# Side-chain requirements of a minibinder for a Lygus hesperus protein

The target is tubulin polymerization-promoting protein family member 2 from Lygus hesperus, possibly a single domain of it.

Target sequence: MPENAVISSDLKALYEELYKVYTRYCQLGNHHTTTHLDSRSWKKLVMESGLLGGTYTRNDIDLTFVRVRTRQSNTINFEQFLQALDEVAHRSHNDINQVIYKVCSFYSSYTCDIPLPYSLCIHRSPL

Starting binder sequence: MRSSRRELLRLMGMAIAAAMQMRENGNDEFYRRALDRVMKAADSGDVEELRRVVEEVEEELEKQ

Backbone model:
């Protein structure tokens, strides 16, 4: 079921935005890092992005983090973060890019000083 | 299939993170070219190209 639902230039922008989201959540746990996401910040990201539901439950959040982290580390880097989102997608029966869209769309609307109108977000989403 | 996809995502993540570091260092032209290559290789499933991009970006970072 792989799909070309999003063209290559749109995927570039999507993954750039995802990296920015990752770094902001890293800084929630530690102002001095953009490369180390702790488990508490990972959980916050999952819950705020609306990734829970159906087959991906609250109990899965911590398990996903443990599965992708390096054995002796209590944080994950960006490539491990991508693998964690892939696990969420797999458990949710979704494409990873759909999960990434959810994360980026929520972050954009949540962190704006002025909330974006829903119609503006929709015009940007359905590319 | 799972191990191939896992390696693709690992290399994508490594390359994106390294390329974004290049942007922060002010090397915007290198960053743009690197990211374009990453996304093209990922779209075609070209793991070897991704390895190449990771190596090239990491080498460039070491020069800085």
């Amino acid at each position: 079921m792989p799909e070309n639902a999003v063209i290559s230039s749109d995927l570039k922008a999507l993954y750039e935005e995802l990296y920015k989201v990752y770094t902001r959540y890293c800084q929630l746990g530690n102002h001095h890092t953009t490369t180390h996401l702790d488990s508490r910040s990972w959980k916050k990201l999952v819950m705020e992005s609306g990734l829970l539901g159906g087959t991906y439950t609250r109990n899965d959040i911590d398990l996903t983090f443990v599965r992708v982290r390096t054995r002796q580390s209590n944080t994950i880097n960006f490539e491990q973060f991508l693998q964690a989102l892939d696990e969420v997608a797999h458990r949710s029966h979704n494409d990873i890019n759909q999960v990434i869209y959810k994360v980026c769309s929520f972050y954009s609307s949540y962190t704006c000083d002025i909330p974006l109108p829903y119609s503006l977000c929709i015009h940007r989403s359905p590319l | 299939m799972r191990s191939s996809r896992r390696e693709l995502l690992r290399l994508m993540g490594m390359a994106i993170a390294a390329a974004m570091q290049m942007r922060e260092n002010g090397n915007d032209e290198f960053y743009r070219r690197a990211l374009d290559r990453v996304m093209k290789a990922a779209d075609s499933g070209d793991v070897e190209e991704l390895r190449r991009v990771v190596e090239e970006v990491e080498e460039e970072l070491e020069k800085q």

The site lies on target helices. It combines aromatic residues (Tyr15, Tyr19, Phe78) and aliphatic ones (Leu11, Leu82, Ile96) with charged and polar neighbors, including Lys12, Glu16, Lys20, Glu79, Gln83 and Asp86. The 64-residue binder meets this surface with helices 1 and 2.

All structures are predictions, and each effect on binding is computed by scoring the modelled interface, not measured. Each round edits the binder and is compared with the baseline, the best design up to that point.

## Helix 1 and the aromatic patch

Round 1 changes Met12 to Ile in helix 1 and scores far below the baseline. The methionine lies against target Tyr15, whereas the isoleucine meets target Leu82 instead, as binder Leu9 now does too. Both side chains are hydrophobic, so shape is the likely issue: the shorter, β-branched isoleucine appears unable to reach the tyrosine ring.

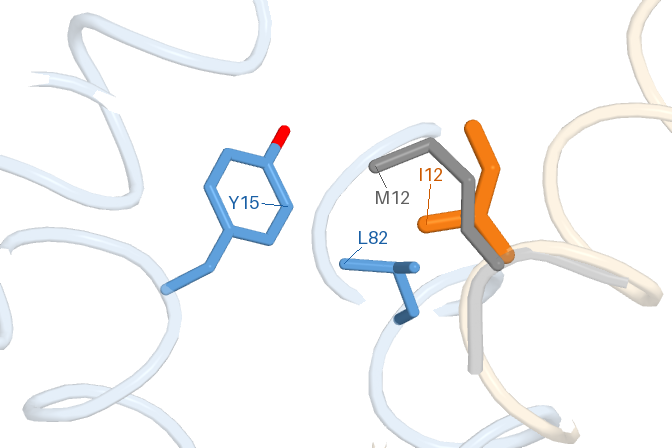
Met12 to Ile beside target Tyr15 and Leu82, with the old side chain in gray, the new one in orange and target residues in blue. The close-ups each come from a single predicted structure, whose polar contacts are dashed; a bond that most other predictions lack is treated as absent in the text.

Met20 to Glu, further along helix 1, puts round 2 far below the baseline. Met20 rests on target Tyr19, and with glutamate there the binder cannot be placed reliably. A carboxylate is costly to shield from water, and nearby target Glu16 may also repel it.

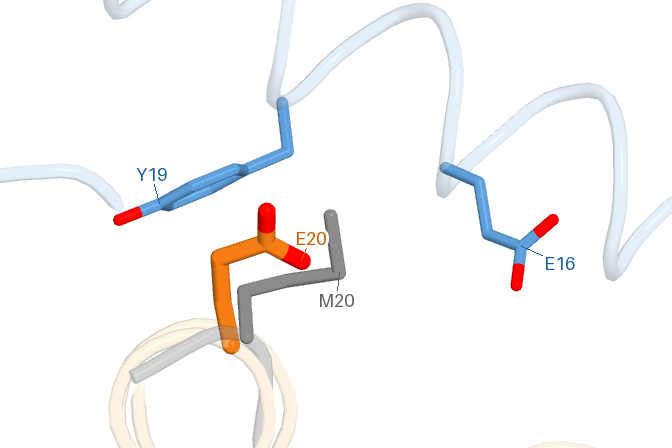
Met20 to Glu, laid onto the earlier pose, with target Glu16 and Tyr19.

Round 3 combines Arg2 to Gln in the opening loop with Arg5 to Lys, Met12 to Ile and Ile16 to Leu in helix 1. It scores far below the baseline and yields no dependable pose. In the baseline, Arg2 only grazes target His90, but Arg5 forms a salt bridge with target Asp86, and Ile16 sits among target Tyr15, Tyr19 and Phe78. Met12 to Ile is damaging alone, so the other edits cannot be judged.

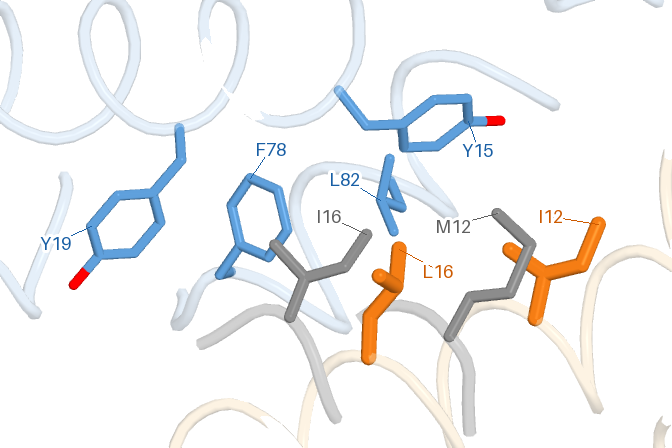
Ile16 to Leu and Met12 to Ile, with target Tyr15, Tyr19, Phe78 and Leu82.

## The face shared by helices 1 and 2

In round 4, Arg5 to Met accompanies the helix 2 edits Arg32 to Lys, Leu35 to Phe and Asp43 to Met, and the design scores below the baseline. Met43 gains packing against target Asn4, Ile7, Ser8 and Leu11, Phe35 adds target Tyr15, and position 32 stays marginal. However, position 5 loses its salt bridge to target Asp86, and binder Ala17 leaves target Phe78. The added packing may not repay these losses, although no edit is isolated.

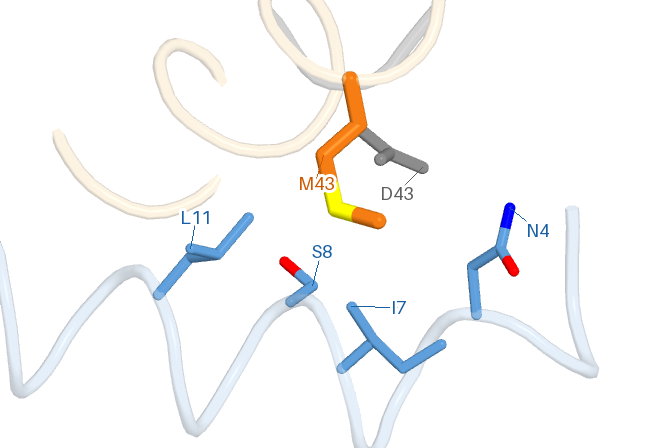
Asp43 to Met, with target Asn4, Ile7, Ser8 and Leu11.

Round 5 makes Met12 to Trp, Gly13 to Ile and Ala17 to Met in helix 1, plus Met39 to Gln in helix 2. The score falls far below the baseline, and the binder's placement is uncertain. Gly13 and Ala17 both lie near target Phe78, so enlarging them along with Met12 plausibly crowds the interface. Glutamine also puts a polar amide where Met39 nestles against target Leu11, Lys12 and Tyr15.

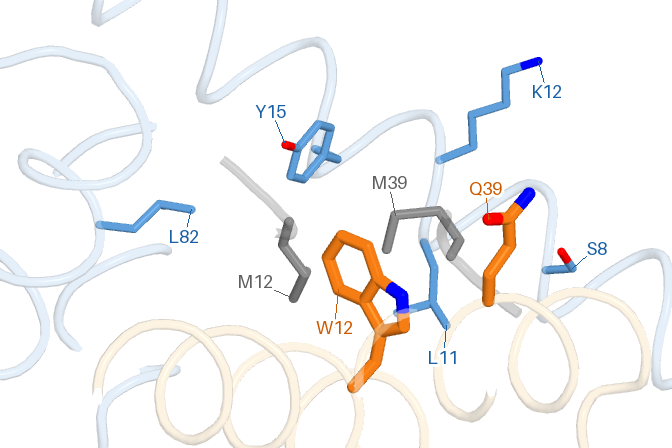
Met39 to Gln and Met12 to Trp, with target Ser8, Leu11, Lys12, Tyr15 and Leu82.

Round 6 alters the opening loop and early helix 1 with Arg2 to Leu, Arg6 to Thr, Leu9 to His and Arg10 to Tyr, scoring far below the baseline. No trustworthy pose emerges. The arginines make only glancing contacts in the baseline, while Leu9 fits against target Asp86 and Ile96. A more polar residue at position 9 could be responsible, as could the loss of positive charge beside an acidic stretch of the target.

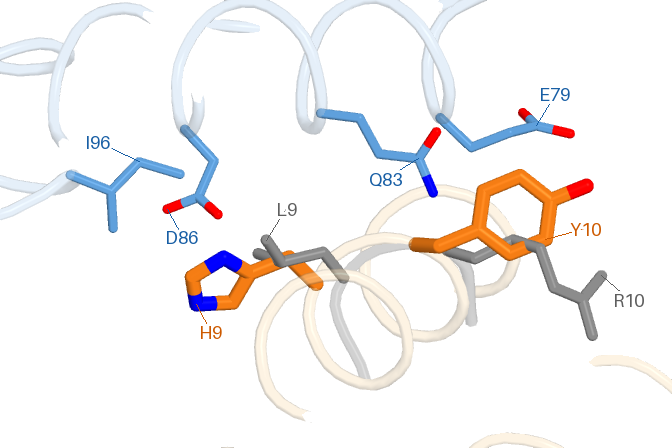
Leu9 to His and Arg10 to Tyr, laid onto the earlier pose, with target Glu79, Gln83, Asp86 and Ile96.

The single edit of round 7, Met39 to Glu, also scores far below the baseline. The pose shifts, and packing against target Leu11, Lys12 and Tyr15 gives way to faint contact with target Ser8, Ser9, Leu11 and Lys12. Glutamate forms no salt bridge with that lysine, which suggests that this spot calls for nonpolar surface more than a complementary charge.

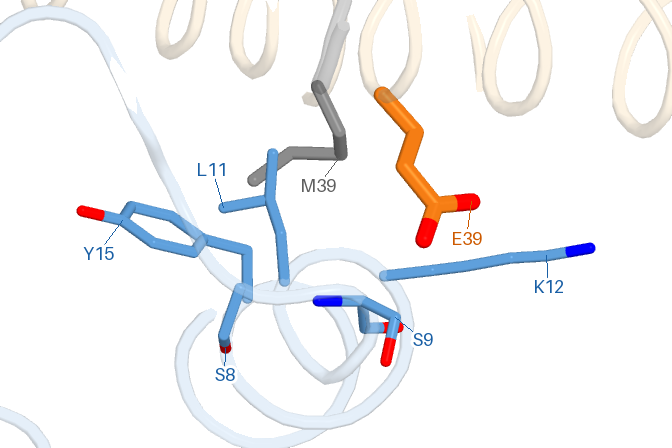
Met39 to Glu, with target Ser8, Ser9, Leu11, Lys12 and Tyr15.

## Position 20 and its surroundings

Round 8 joins Arg10 to Leu and Met20 to Ala in helix 1 with Leu50 to Ala and Glu58 to Met in helix 3. It scores far below the baseline, without a reliable pose. Alanine is probably too short to cover target Tyr19 as Met20 does. Neither helix 3 residue steadily contacts the target in the baseline, but trimming Leu50 might weaken the binder's own fold.

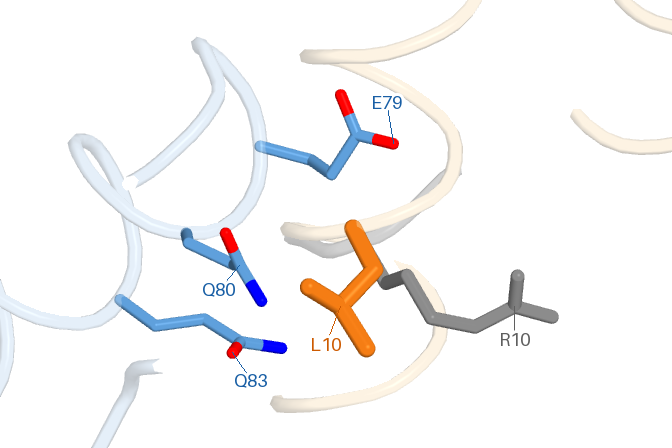
Arg10 to Leu, laid onto the earlier pose, with target Glu79, Gln80 and Gln83.

Round 9 changes Met22 to Ile in helix 1 and scores above the baseline. Neither side chain makes a lasting contact with the target, although binder Met20 now also leans on target Glu16. The contacts do not readily explain the gain, which may be indirect. Ile22 is carried forward in the new baseline.

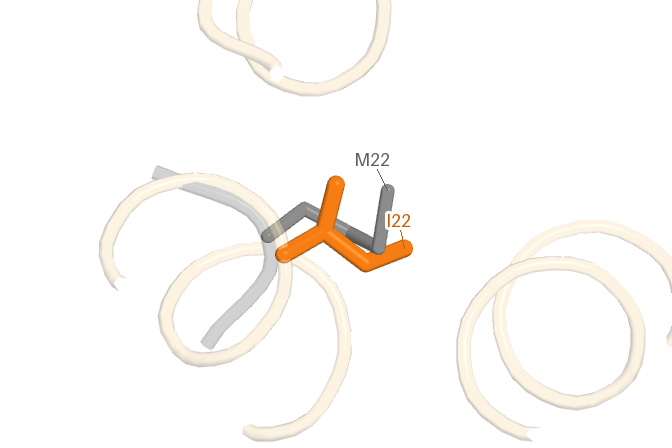
Met22 to Ile, with no target residue close enough to be drawn.

Round 10 repeats Met20 to Glu with Ile22 present, and the result is far below the baseline. The methionine being replaced lies against target Glu16 and Tyr19, and the variant has no well-defined placement. Again, the likely problem is an acid set between an aromatic ring and another acid.

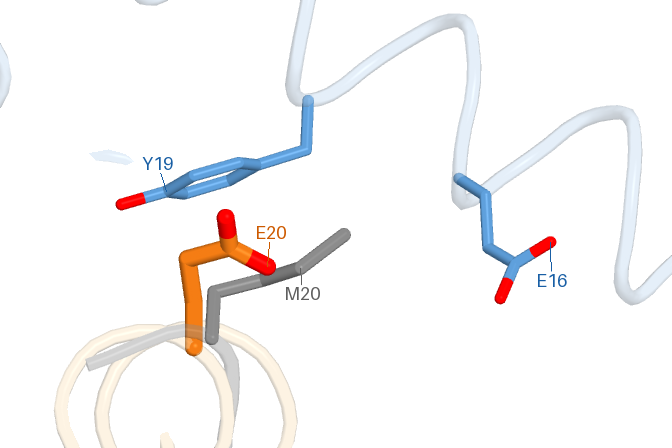
Met20 to Glu, overlaid on the earlier pose, beside target Glu16 and Tyr19.

## The polar rim of the site

Round 11 brings Arg6 to Met and Ala17 to Val in helix 1 together with Leu35 to Ile and Asp36 to Ser in helix 2. It scores far below the baseline, and the pose is unresolved. Serine cannot replace the salt bridge from Asp36 to target Lys12. β-branched residues may also fit poorly where Ala17 meets target Phe78 and Leu35 meets target Lys12 and Glu16, but these effects cannot be separated.

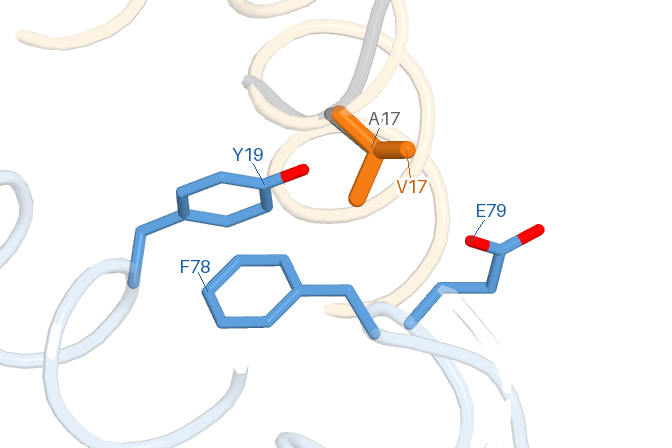
Ala17 to Val, laid onto the earlier pose, with target Tyr19, Phe78 and Glu79.

Round 12 combines Ser3 to Pro in the opening loop, Arg10 to Lys in helix 1, and Arg32 to Asn and Leu35 to Met in helix 2. The design scores above the baseline. Asn32 hydrogen-bonds to target Lys12, which Arg32 only brushes, so a neutral acceptor replaces a like charge. Met35 keeps the packing against target Lys12 but not Glu16. Pro3 has no steady contact, and Lys10 remains peripheral.

Elsewhere, binder Arg23 gains a salt bridge to target Glu16, and binder Arg6 gains a backbone hydrogen bond with target Gln83. Better polar pairing plausibly explains the gain, though no single edit can be credited. All four enter the baseline.

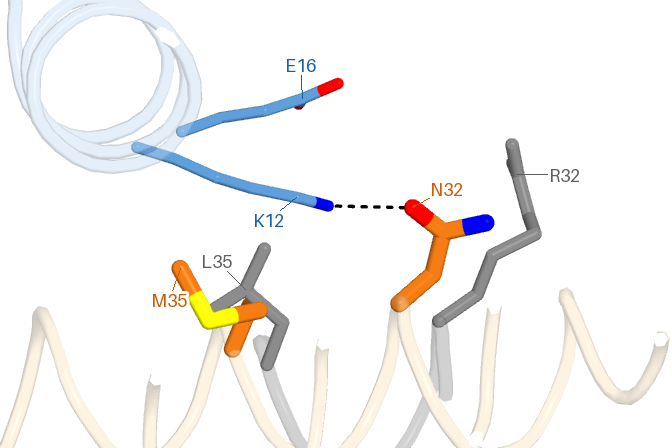
Leu35 to Met and Arg32 to Asn, with target Lys12 and Glu16.

Met20 to Glu returns in round 13 and scores far below the updated baseline. This time the glutamate still lies against target Tyr19, but binder Arg23 loses its salt bridge to target Glu16, and binder Arg6 its bond to target Gln83. Reaching the tyrosine is evidently not enough. Poor results in three backgrounds point to the negative charge as the difficulty.

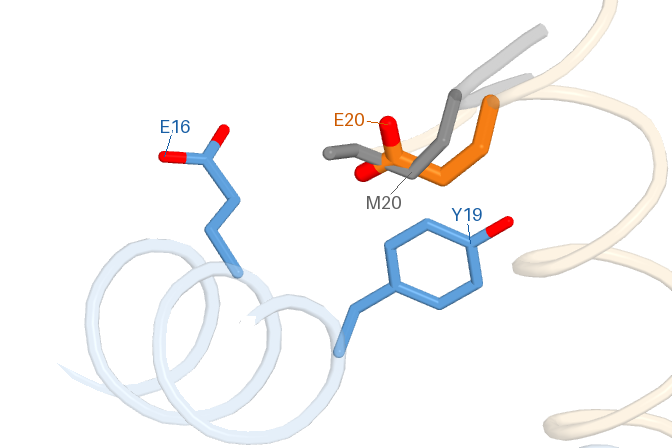
Met20 to Glu, with target Glu16 and Tyr19.

With Arg5 to Lys, Arg6 to Phe and Lys10 to Tyr in helix 1 and Asp36 to Gln in helix 2, round 14 scores far below the baseline. The prediction settles on no convincing arrangement. The edits alter the partner of target Asp86, neutralize the salt-bridge partner of target Lys12, and put bulky rings near target Gln83. Weaker charge pairing is a reasonable but untested explanation.

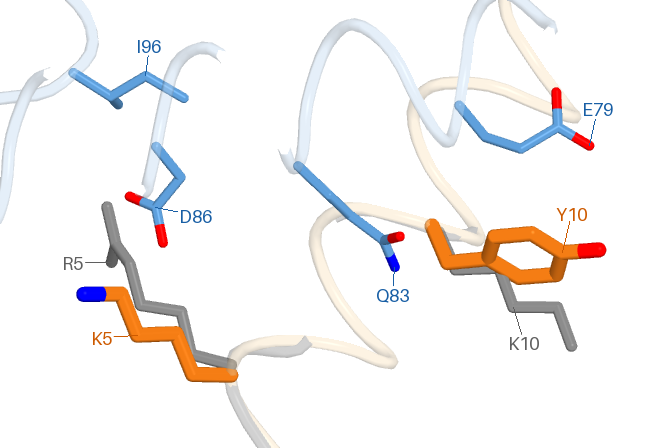
Lys10 to Tyr and Arg5 to Lys, laid onto the earlier pose, with target Glu79, Gln83, Asp86 and Ile96.

Round 15, Arg23 to Lys in helix 1, scores about level with the baseline. Lysine preserves the salt bridge to target Glu16 and avoids arginine's close approach to the like-charged target Lys20, while binder Asn32 loses its hydrogen bond to target Lys12. These changes may offset each other. Either basic residue appears to serve, and Arg23 is retained.

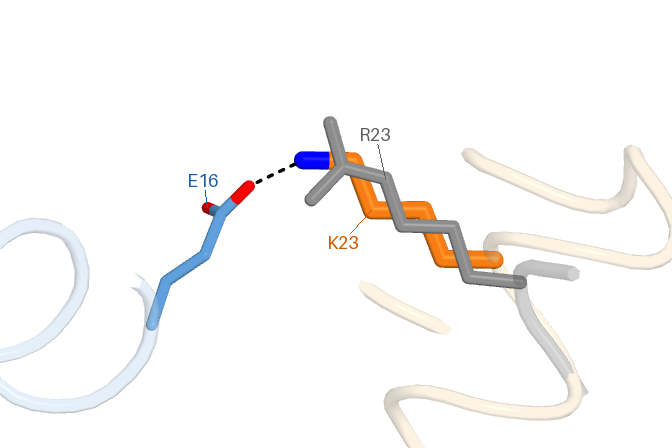
Arg23 to Lys, with target Glu16.

Arg6 to Trp, early in helix 1, leaves round 16 below the baseline. The backbone hydrogen bond with target Gln83 is replaced by ring packing across target Leu82, Gln83 and Asp86, and the binder moves. Binder Arg5 switches from target Asp86 to Asp95, binder Lys10 pairs with target Glu79, and binder Ile16 reaches target Glu16. Meanwhile, binder Leu9 loses target Asp86 and Ile96. The new contacts seem to be worth less than the arrangement they displace.

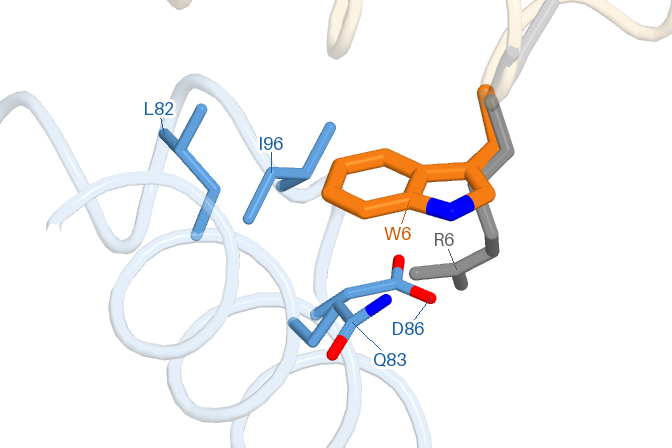
Arg6 to Trp, with the old binder laid onto the new pose, beside target Leu82, Gln83, Asp86 and Ile96.

## The aromatic patch and its edges

Round 17 changes Gly13 to Ala in the middle of helix 1 and scores below the baseline. Glycine only skims target Phe78, Glu79 and Leu82, whereas alanine presses against them, and binder Leu9 gains target Leu82. Alanine usually stabilizes a helix, and the added contacts do not explain the decline. One inference is that the helix approaches too closely here to accommodate even a methyl group comfortably.

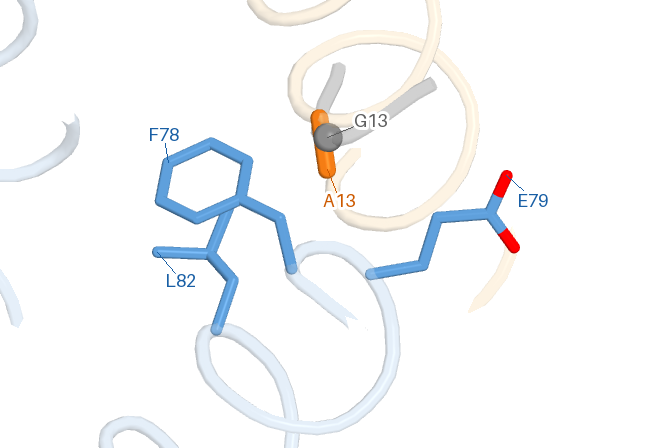
Gly13 to Ala, with target Phe78, Glu79 and Leu82.

In round 18, Tyr31 to Leu in helix 2 scores below the baseline. Tyrosine both hydrogen-bonds to target Glu16 and lies against it; leucine, shorter and without a hydroxyl, holds no steady contact. Binder Arg23 also loses its salt bridge to that glutamate. New packing of binder Met20 with target Lys20 and binder Met35 with target Glu16 apparently cannot replace the polar interactions.

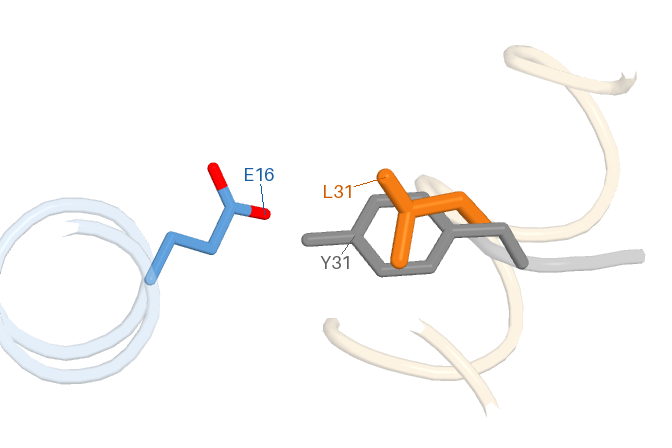
Tyr31 to Leu, with target Glu16.

Round 19 makes Met12 to Leu in helix 1, and its score roughly matches the baseline, which stays unchanged. Leucine keeps target Tyr15 and adds target Leu82. Binder Ile16 regains target Tyr19, while binder Leu9 loses target Ile96 and binder Ala17 loses target Phe78. Isoleucine in round 1 also reaches Leu82 but gives up Tyr15, so the tyrosine contact probably distinguishes the two isomers, although their baselines differ.

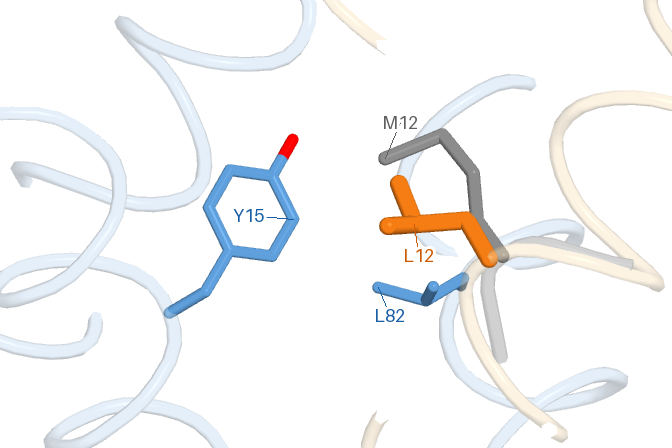
Met12 to Leu, with target Tyr15 and Leu82.

## The interface as a whole

The best design is that of round 12, which carries Ser3 to Pro, Arg10 to Lys, Met22 to Ile, Arg32 to Asn and Leu35 to Met. It scores above the starting design, and its predicted interface is confident.

Final binder sequence: MRPSRRELLKLMGMAIAAAMQIRENGNDEFYNRAMDRVMKAADSGDVEELRRVVEEVEEELEKQ

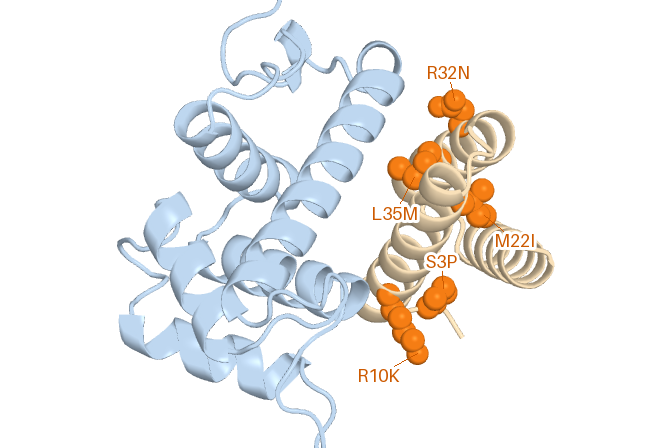
The final complex, with the target in pale blue, the binder in pale orange and side chains that differ from the start as orange spheres.

The predictions favor a hydrophobic center with closely fitted shapes. Binder position 12 takes Met or Leu against target Tyr15, Met20 covers target Tyr19, and Met39 lies against target Leu11, Lys12 and Tyr15. Glycine is preferred to alanine at position 13. Binder Leu9, Ile16, Ala17 and Met35 add packing, though none is varied alone. Away from the contact surface, Ile is favored over Met at position 22.

Around this center, the predictions favor polar partners for the target's charges: binder Arg5 for target Asp86, binder Tyr31 and Arg or Lys at position 23 for target Glu16, and binder Asn32 and Asp36 for target Lys12. Of these, only positions 23 and 31 are tested by single edits. The predictions disfavor glutamate at binder position 20 or 39, isoleucine at 12, leucine at 31 and tryptophan at 6, and more broadly any added packing that comes at the expense of these polar pairs.